# Shaping a minibinder for a Brevundimonas glycoside hydrolase

The surface our binder covers lies on a putative glycoside hydrolase from Brevundimonas, possibly a single domain of it. It offers an exposed strand edge beside a patch of nonpolar and charged side chains. A 63-residue minibinder meets it mainly through a loop and its third strand.

Target: GQESARALTFSQGGGQAMIVAQPVDLTRQSNGEMAIAFRYRVDARAEGPVFLTLGAGSVDISGLIGAAPVGEWRTLKVRLSCLRDRGADIAAVDQPWGLRTNADFAVTVEDIRLASNEGDAVCPTQ

Starting binder: QRERERERNLFRFDLRKFIEVRRFRGRRADGSEVEIEIARQRYRDEDGDLVEAELIEITPSRR

A model of the two together, with the target as the first chain:
Amino acid sequence: GQESARALTFSQGGGQAMIVAQPVDLTRQSNGEMAIAFRYRVDARAEGPVFLTLGAGSVDISGLIGAAPVGEWRTLKVRLSCLRDRGADIAAVDQPWGLRTNADFAVTVEDIRLASNEGDAVCPTQ
Amino acid sequence: QRERERERNLFRFDLRKFIEVRRFRGRRADGSEVEIEIARQRYRDEDGDLVEAELIEITPSRR
């Protein structure tokens, strides 16, 4: 099979997943409009809002998740400045990626990384 | 080689390399029970320094 990534299942009213790592200062990267990027495959539709998180910053990605066909791999790049403007302490990032929802949802994710904005990084509207 | 390339590579996570280390129950302040799974990844960066990251999953407990 192709299951080399990690499946995240949020049942019984949601949950969260997050990476915790050594703190890094991403101020220069944020000013340069770099993005947090990952590949994802929706395995079951979200039954409520889904947020991408970076530290205390959060961005509602429900529209993007809802537009993705179930079972199809997609890539999402969210500009760091978007997360900074929405609560992230960009100078001291020790939680560089997370997902949070209060509803049932299932998604498989891989390849979480810092990425250049090659015209494909977004800042979803709240 | 300077900090510039390393800053672009400050983090990249292969989710397959977070191995299940432990699972336990916790309790929120409101008394609700949660299940917590912590998986760990250890690797050496381009400078040879040992780095560690954790993937933490928190979900409601089922009885």
């Amino acid at each position: 099979g192709q299951e080399s990534a990690r499946a995240l299942t949020f049942s019984q009213g949601g949950g969260q997943a997050m990476i915790v790592a050594q703190p890094v200062d991403l101020t220069r990267q944020s000013n340069g409009e770099m993005a947090i990027a990952f590949r994802y495959r929706v395995d079951a539709r979200a039954e409520g809002p889904v947020f991408l998180t970076l530290g205390a910053g959060s961005v509602d990605i429900s529209g993007l998740i809802g537009a993705a066909p179930v079972g199809e791999w997609r890539t999402l790049k969210v500009r760091l400045s978007c997360l900074r403007d929405r609560g992230a302490d960009i100078a001291a990032v020790d939680q560089p990626w997370g997902l949070r929802t209060n509803a049932d949802f299932a998604v498989t994710v891989e390849d979480i990384r810092l990425a250049s904005n090659e015209g494909d990084a977004v800042c979803p509207t709240q | 080689q300077r900090e510039r390339e390393r800053e672009r590579n400050l983090f990249r996570f292969d989710l397959r390399k977070f191995i299940e280390v432990r699972r336990f129950r916790g309790r929120r302040a409101d008394g609700s029970e949660v299940e917590i799974e912590i998986a760990r990844q250890r690797y050496r960066d381009e400078d040879g320094d040992l780095v560690e990251a954790e993937l933490i999953e928190i979900t409601p407990s089922r009885r």

Every structure and binding verdict here comes from computation, not measurement. Each design changes binder residues in the template, the best design so far, and is compared with it.

## Design 1

Q: Do Phe11 to Leu, Arg16 to Gln, Ile19 to Leu and Ile58 to Val make this binder stickier?

A: No, it is predicted to be far less sticky. In the template, Phe11 rests against target Leu26, Ile36 and Pro96, and Ile58 against target Gln16. The variant has no reliable placement, so no single change can be blamed.

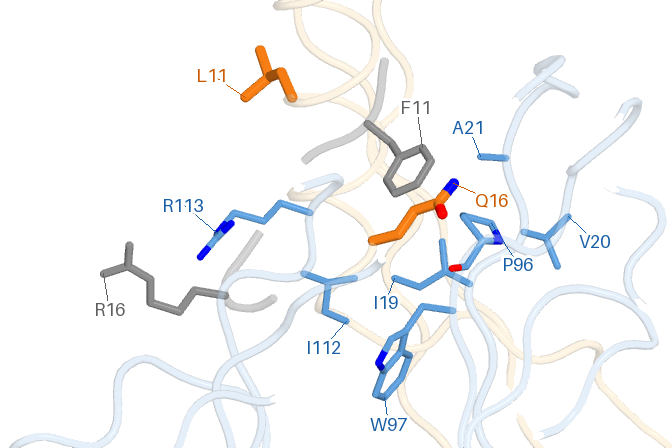
Phe11 to Leu and Arg16 to Gln, overlaid on the template's pose near target Pro96 and Arg113, with old side chains gray, new ones orange and target residues blue. These views use one predicted model apiece and draw its polar contacts as dashes; a bond that most other predictions lack is treated as absent in the text.

## Design 2

Q: If we make Phe13 to Leu, Glu52 to Ile, Glu54 to Asp and Ile56 to Thr, do we lose affinity?

A: Yes, predicted affinity falls sharply. Phe13 normally lies against target Ile19, Pro96 and Ile112, and Ile56 against target Val20. Shrinking both may strip away too much nonpolar surface, though the variant's pose is too uncertain to tell.

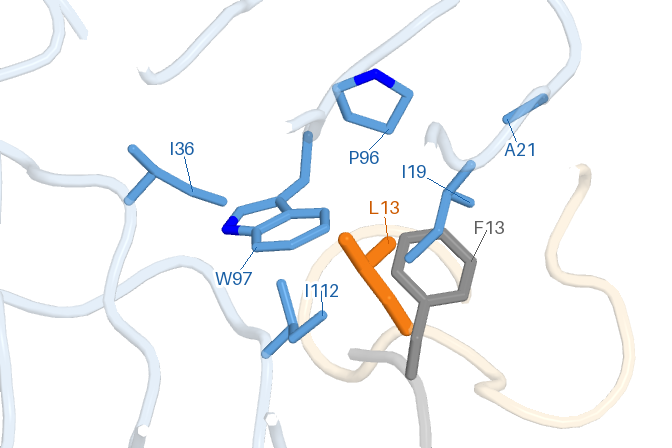
Phe13 to Leu beside target Ile19, Pro96 and Ile112.

## Design 3

Q: Is the Thr59 to Arg variant likely to gain or lose affinity?

A: It is predicted to gain, and becomes the template. Both side chains merely graze target Thr9 and Gly14, so the contacts do not explain why.

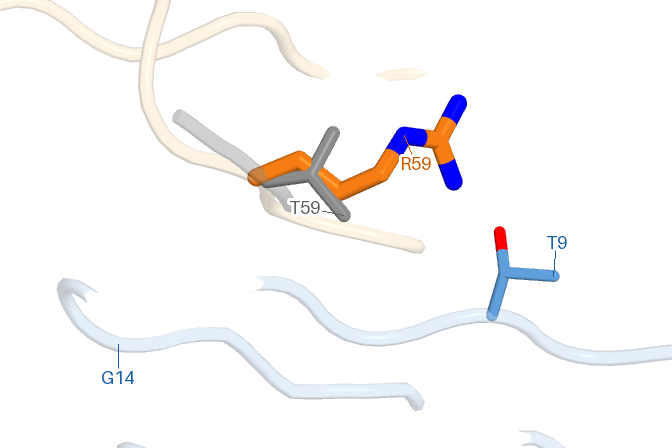
Thr59 to Arg near target Thr9 and Gly14.

## Design 4

Q: Is the variant with Arg6 to Tyr, Ala53 to Gly, Glu54 to Asp and Leu55 to Phe predicted to bind better?

A: No, predicted worse. Phe55 reaches beyond target Arg6 to Leu8, Ala17, Ile19 and Trp97. However, position 53 leaves target Ala21 and binder Phe13 leaves target Ile112. Glycine's flexibility may also weaken the strand.

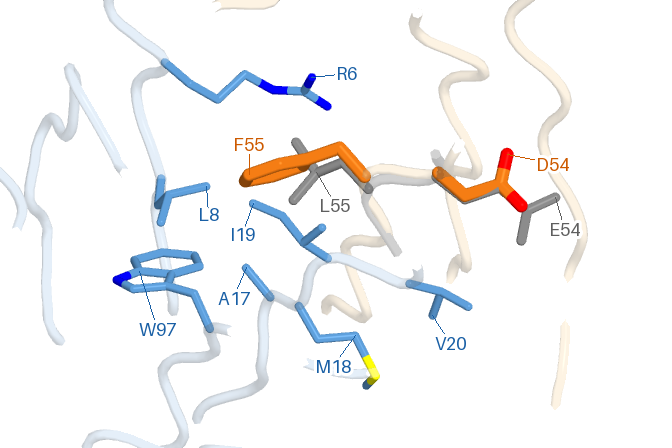
Leu55 to Phe and Glu54 to Asp near target Arg6, Val20 and Trp97.

## Design 5

Q: Does Phe13 to Tyr make this binder stickier?

A: No, it is predicted to be about equally sticky, so we keep Phe. Tyrosine preserves the packing on target Ile19, Pro96 and Ile112, and the backbone hydrogen bond to the last. The site apparently tolerates a hydroxyl on the ring.

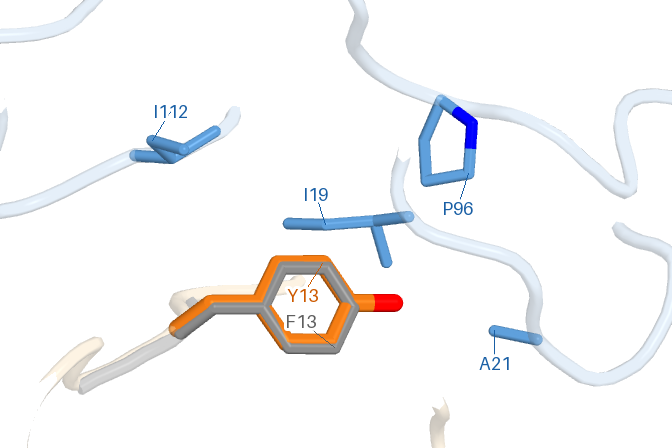
Phe13 to Tyr against target Ile19, Pro96 and Ile112.

## Design 6

Q: If we make only Phe13 to Leu, do we lose affinity?

A: Yes, predicted affinity falls. Leucine retains target Ile19 but loses Pro96 and Ile112, backbone bond included. Being nonpolar seems insufficient here; an aromatic ring probably spans the patch better.

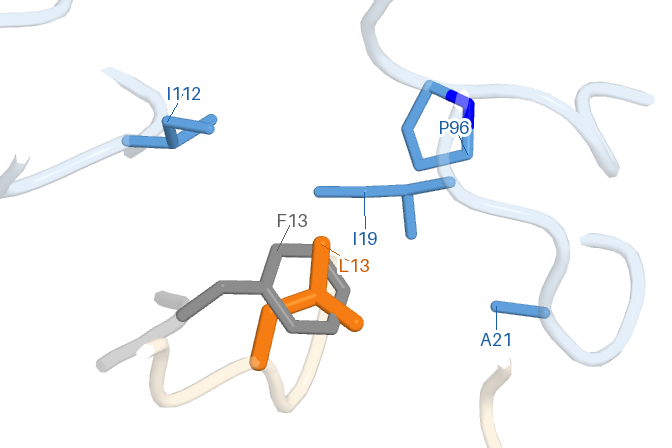
Phe13 to Leu with target Ile19, Ala21, Pro96 and Ile112.

## Design 7

Q: Are Arg2 to Leu, Val51 to Thr, Leu55 to Phe and Ile56 to Leu likely to gain or lose affinity?

A: A large loss is predicted. Phe55 again spreads across the target, and Leu56 retains the contacts of isoleucine. But position 51 slips off target Gln22, and binder Phe18 loses its backbone hydrogen bond to target Arg6. Extra bulk at 55 may disturb the neighboring loop.

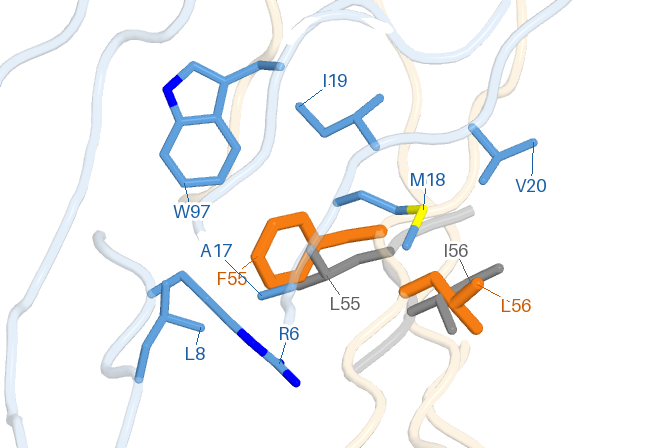
Leu55 to Phe and Ile56 to Leu near target Arg6, Met18 and Val20.

## Design 8

Q: Is the Arg62 to Lys variant predicted to be the better binder?

A: No, predicted comparable, and the template stays. Arginine only brushes target Ser11, and lysine finds no lasting partner. This tail side chain seems to contribute little.

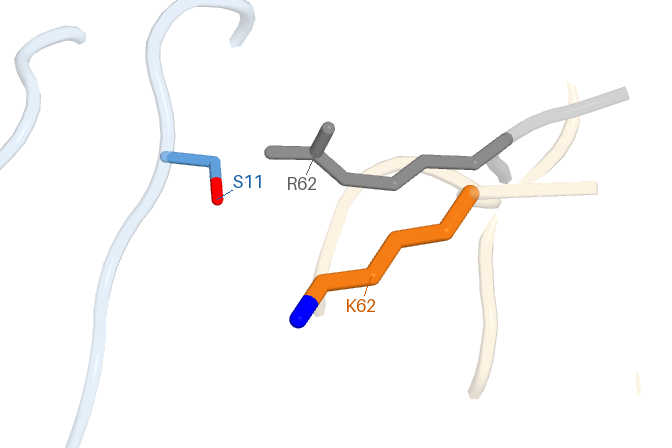
Arg62 to Lys near target Ser11.

## Design 9

Q: Do Arg6 to Lys, Val51 to Leu, Glu52 to Lys and Glu57 to Asn make this binder stickier?

A: No, it is predicted to be less sticky. Leu51 sits closer to target Gln22, but Asn57 loosens the contact with target Leu8. It also lacks the charge that paired with target Arg6 in the starting design, a possible cost.

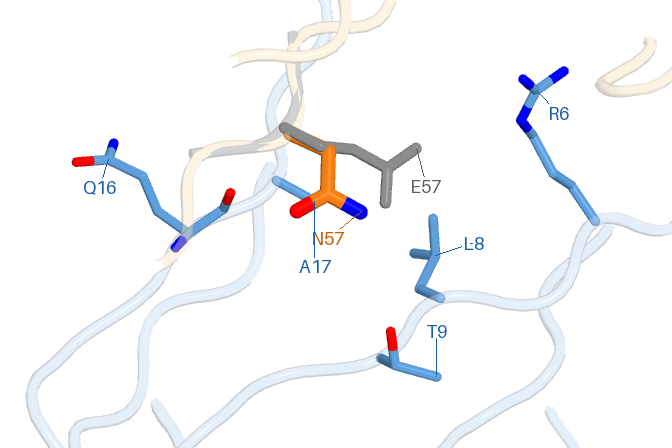
Glu57 to Asn near target Arg6 and Leu8.

## Design 10

Q: If we make Glu5 to Thr, Arg6 to Phe, Arg16 to Lys and Phe18 to Leu, do we lose affinity?

A: Yes, predicted affinity falls. The first two changes lie in a helix largely clear of the target, and Lys16 keeps target Glu3 and Ser4. Leu18 is the likelier cause: it touches target Arg6 but gives up the hydrogen bond to it and the packing on target Ile19.

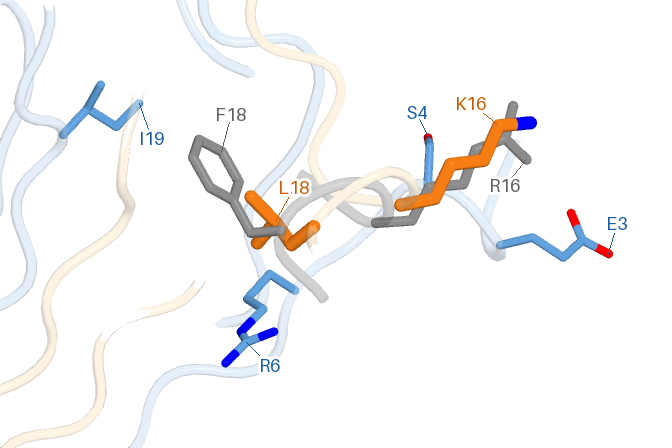
Arg16 to Lys and Phe18 to Leu near target Ser4, Arg6 and Ile19.

## Design 11

Q: Are Arg8 to Glu, Phe13 to Met, Glu52 to Asp and Arg62 to Gln likely to gain or lose affinity?

A: A large loss is predicted, with no dependable pose. Only Phe13 had substantial target contacts. Losing its ring is a plausible cause, as in design 6, though methionine is not tested alone.

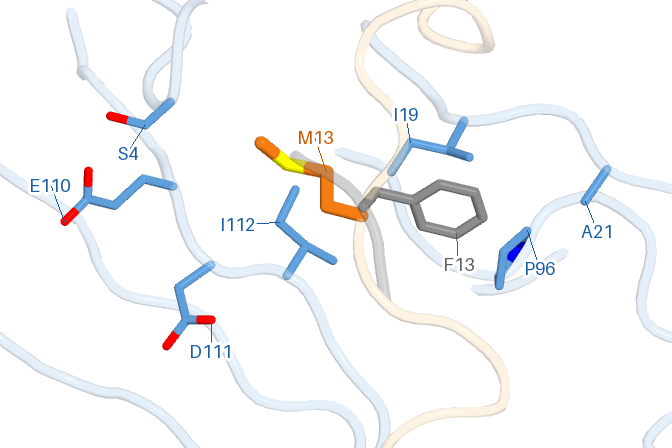
Phe13 to Met near target Ile19, Pro96 and Ile112.

## Design 12

Q: Is the variant with Arg16 to Asp, Val21 to Pro, Glu46 to Leu and Glu54 to Leu predicted to bind better?

A: Yes, predicted better, and all four changes enter the template. Leu46 gains a nonpolar contact with target Val24, and binder Tyr43 now hydrogen-bonds to the backbone of target Gln22. Leu54 keeps the backbone bond to target Val20. Asp16 retains target Ser4 but leaves Glu3, while Pro21 stays off the interface. The new contacts may help, but we cannot divide the credit.

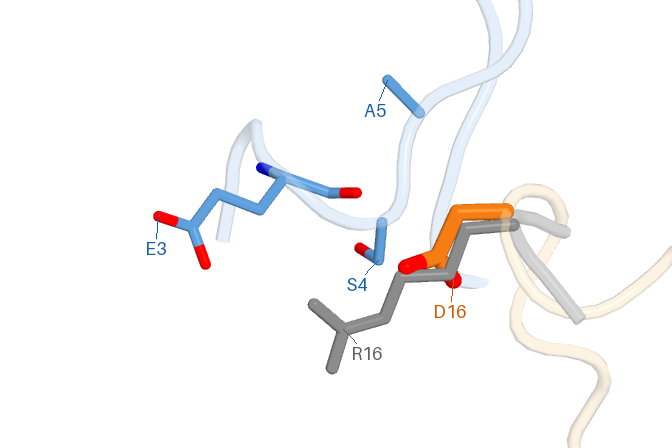
Arg16 to Asp near target Glu3, Ser4 and Ala5.

## Design 13

Q: Do Arg12 to Gln, Ile56 to Thr, Glu57 to Lys and Ile58 to Ser make this binder stickier?

A: No, it is predicted to be far less sticky, and its placement is unreliable. The changes remove the charges behind two salt bridges: Arg12 with target Asp111, and Glu57 with target Arg6. They also put polar side chains on the strand that pairs with the target. Either could hurt.

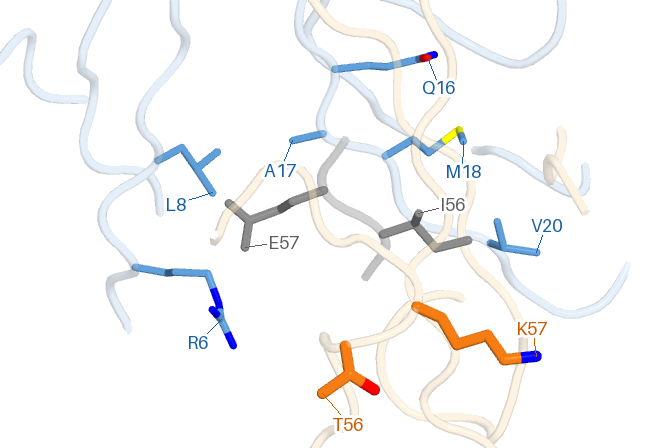
Glu57 to Lys and Ile56 to Thr, overlaid on the template's pose near target Arg6, Met18 and Val20.

## Design 14

Q: If we make Val51 to Leu, do we lose affinity?

A: Yes, predicted affinity falls. Both residues lie against target Gln22, but binder Tyr43 loses its hydrogen bond there. The longer leucine may crowd this corner.

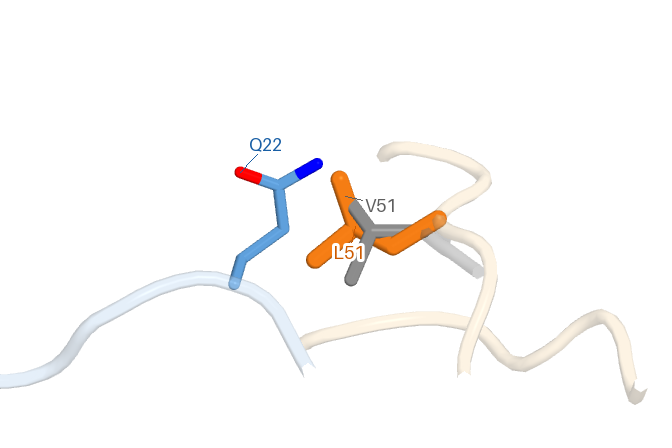
Val51 to Leu beside target Gln22.

## Design 15

Q: Are Asp16 to Asn, Phe18 to Trp, Ile58 to His and Arg63 to Gln likely to gain or lose affinity?

A: A large loss is predicted. His58 keeps the backbone bond to target Gln16 and adds contact with target Gly15. Yet Asn16 leaves target Ser4, and Trp18 leaves target Arg6 and Ile19. Tryptophan may be too large for this spot.

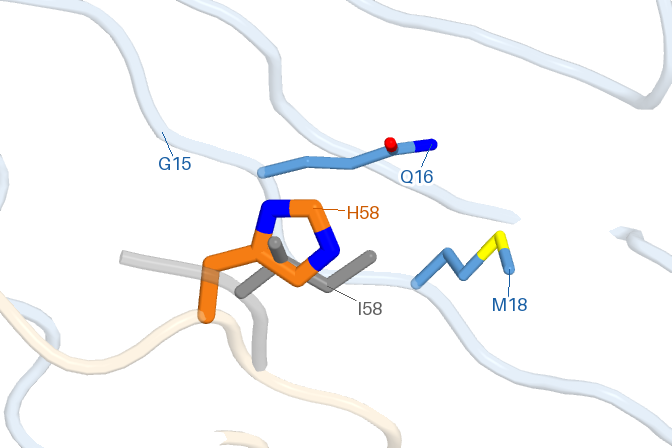
Ile58 to His near target Gly15, Gln16 and Met18.

## Design 16

Q: Is the Phe11 to Pro variant predicted to be the better binder?

A: No, predicted comparable, so Phe stays. Proline gives up target Val24, Pro96 and Leu114 and just skims Ile112. Binder Leu10 picks up target Pro96, perhaps compensating.

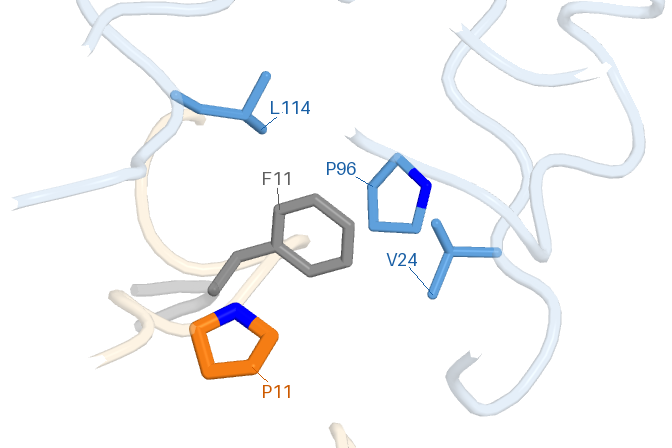
Phe11 to Pro near target Val24, Pro96 and Leu114.

## Design 17

Q: Do Phe18 to Trp, Glu52 to His, Ala53 to Ile and Leu55 to Trp make this binder stickier?

A: No, it is predicted to be far less sticky. Trp55 reaches target Trp97 and Ile112, but the binder shifts. Positions 18 and 52 lose backbone hydrogen bonds to target Arg6 and Gln22, respectively, and binder Arg12 loses its salt bridge. Four larger side chains probably overfill the interface.

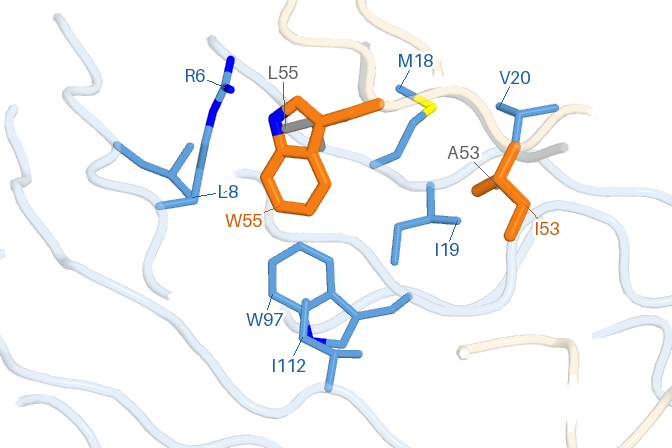
Leu55 to Trp and Ala53 to Ile near target Ile19, Val20 and Trp97.

## Design 18

Q: If we make Leu15 to Phe, Asp16 to Lys, Phe18 to Val and Val51 to Ala, do we lose affinity?

A: No, predicted affinity is kept, and so is the template. Val18 leaves target Ile19, but Phe15 reaches it, possibly standing in for the missing ring. Lys16 touches target Glu3, a suitable neighbor for a positive charge, while Ala51 leaves target Gln22. Gains and losses may cancel.

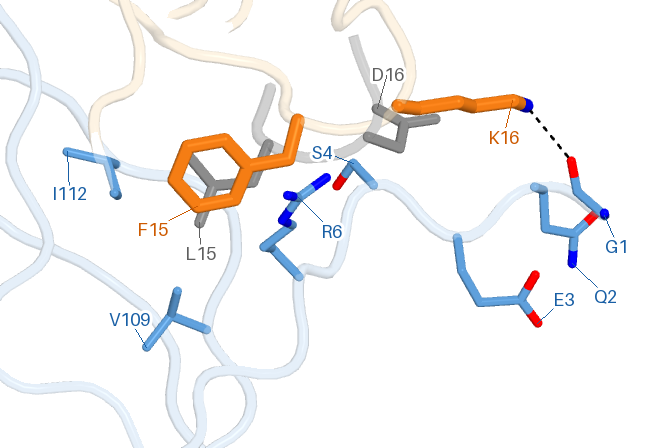
Leu15 to Phe and Asp16 to Lys near target Glu3, Arg6 and Ile112.

## What this target wants

Design 12 is the best overall, predicted to bind far better than the start, with a confidently modelled interface. It carries Arg16 to Asp, Val21 to Pro, Glu46 to Leu, Glu54 to Leu and Thr59 to Arg.

Final binder: QRERERERNLFRFDLDKFIEPRRFRGRRADGSEVEIEIARQRYRDLDGDLVEALLIEIRPSRR

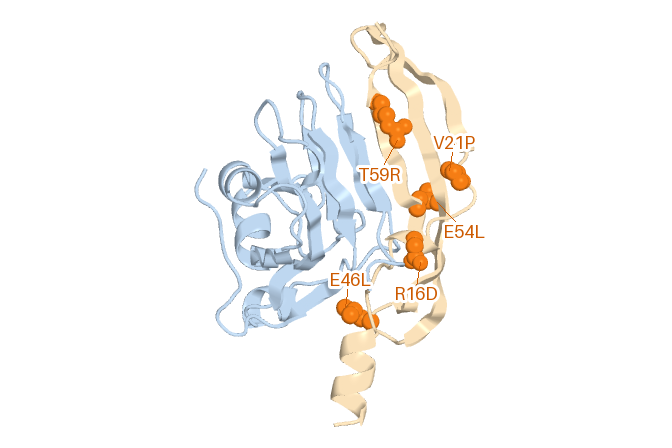
The final complex, with the target pale blue, the binder pale orange and side chains that differ from the start as orange spheres.

The predictions favor a binder strand whose positions 54, 56 and 58 pair through the backbone with target Val20, Met18 and Gln16. Beside it, they favor Phe or Tyr at binder position 13, covering target Ile19, Pro96 and Ile112. Single changes also support Val over Leu at 51 and Arg over Thr at 59, while 11 and 62 allow some freedom.

Grouped changes suggest, less firmly, keeping binder Arg12 and Glu57 opposite target Asp111 and Arg6, nonpolar residues at 46 and 56, and a phenylalanine at 18 or 15 to reach target Ile19. The predictions discourage losing the ring at 13, and the combinations that place Trp at 18, aromatics at 55 or Thr at 56.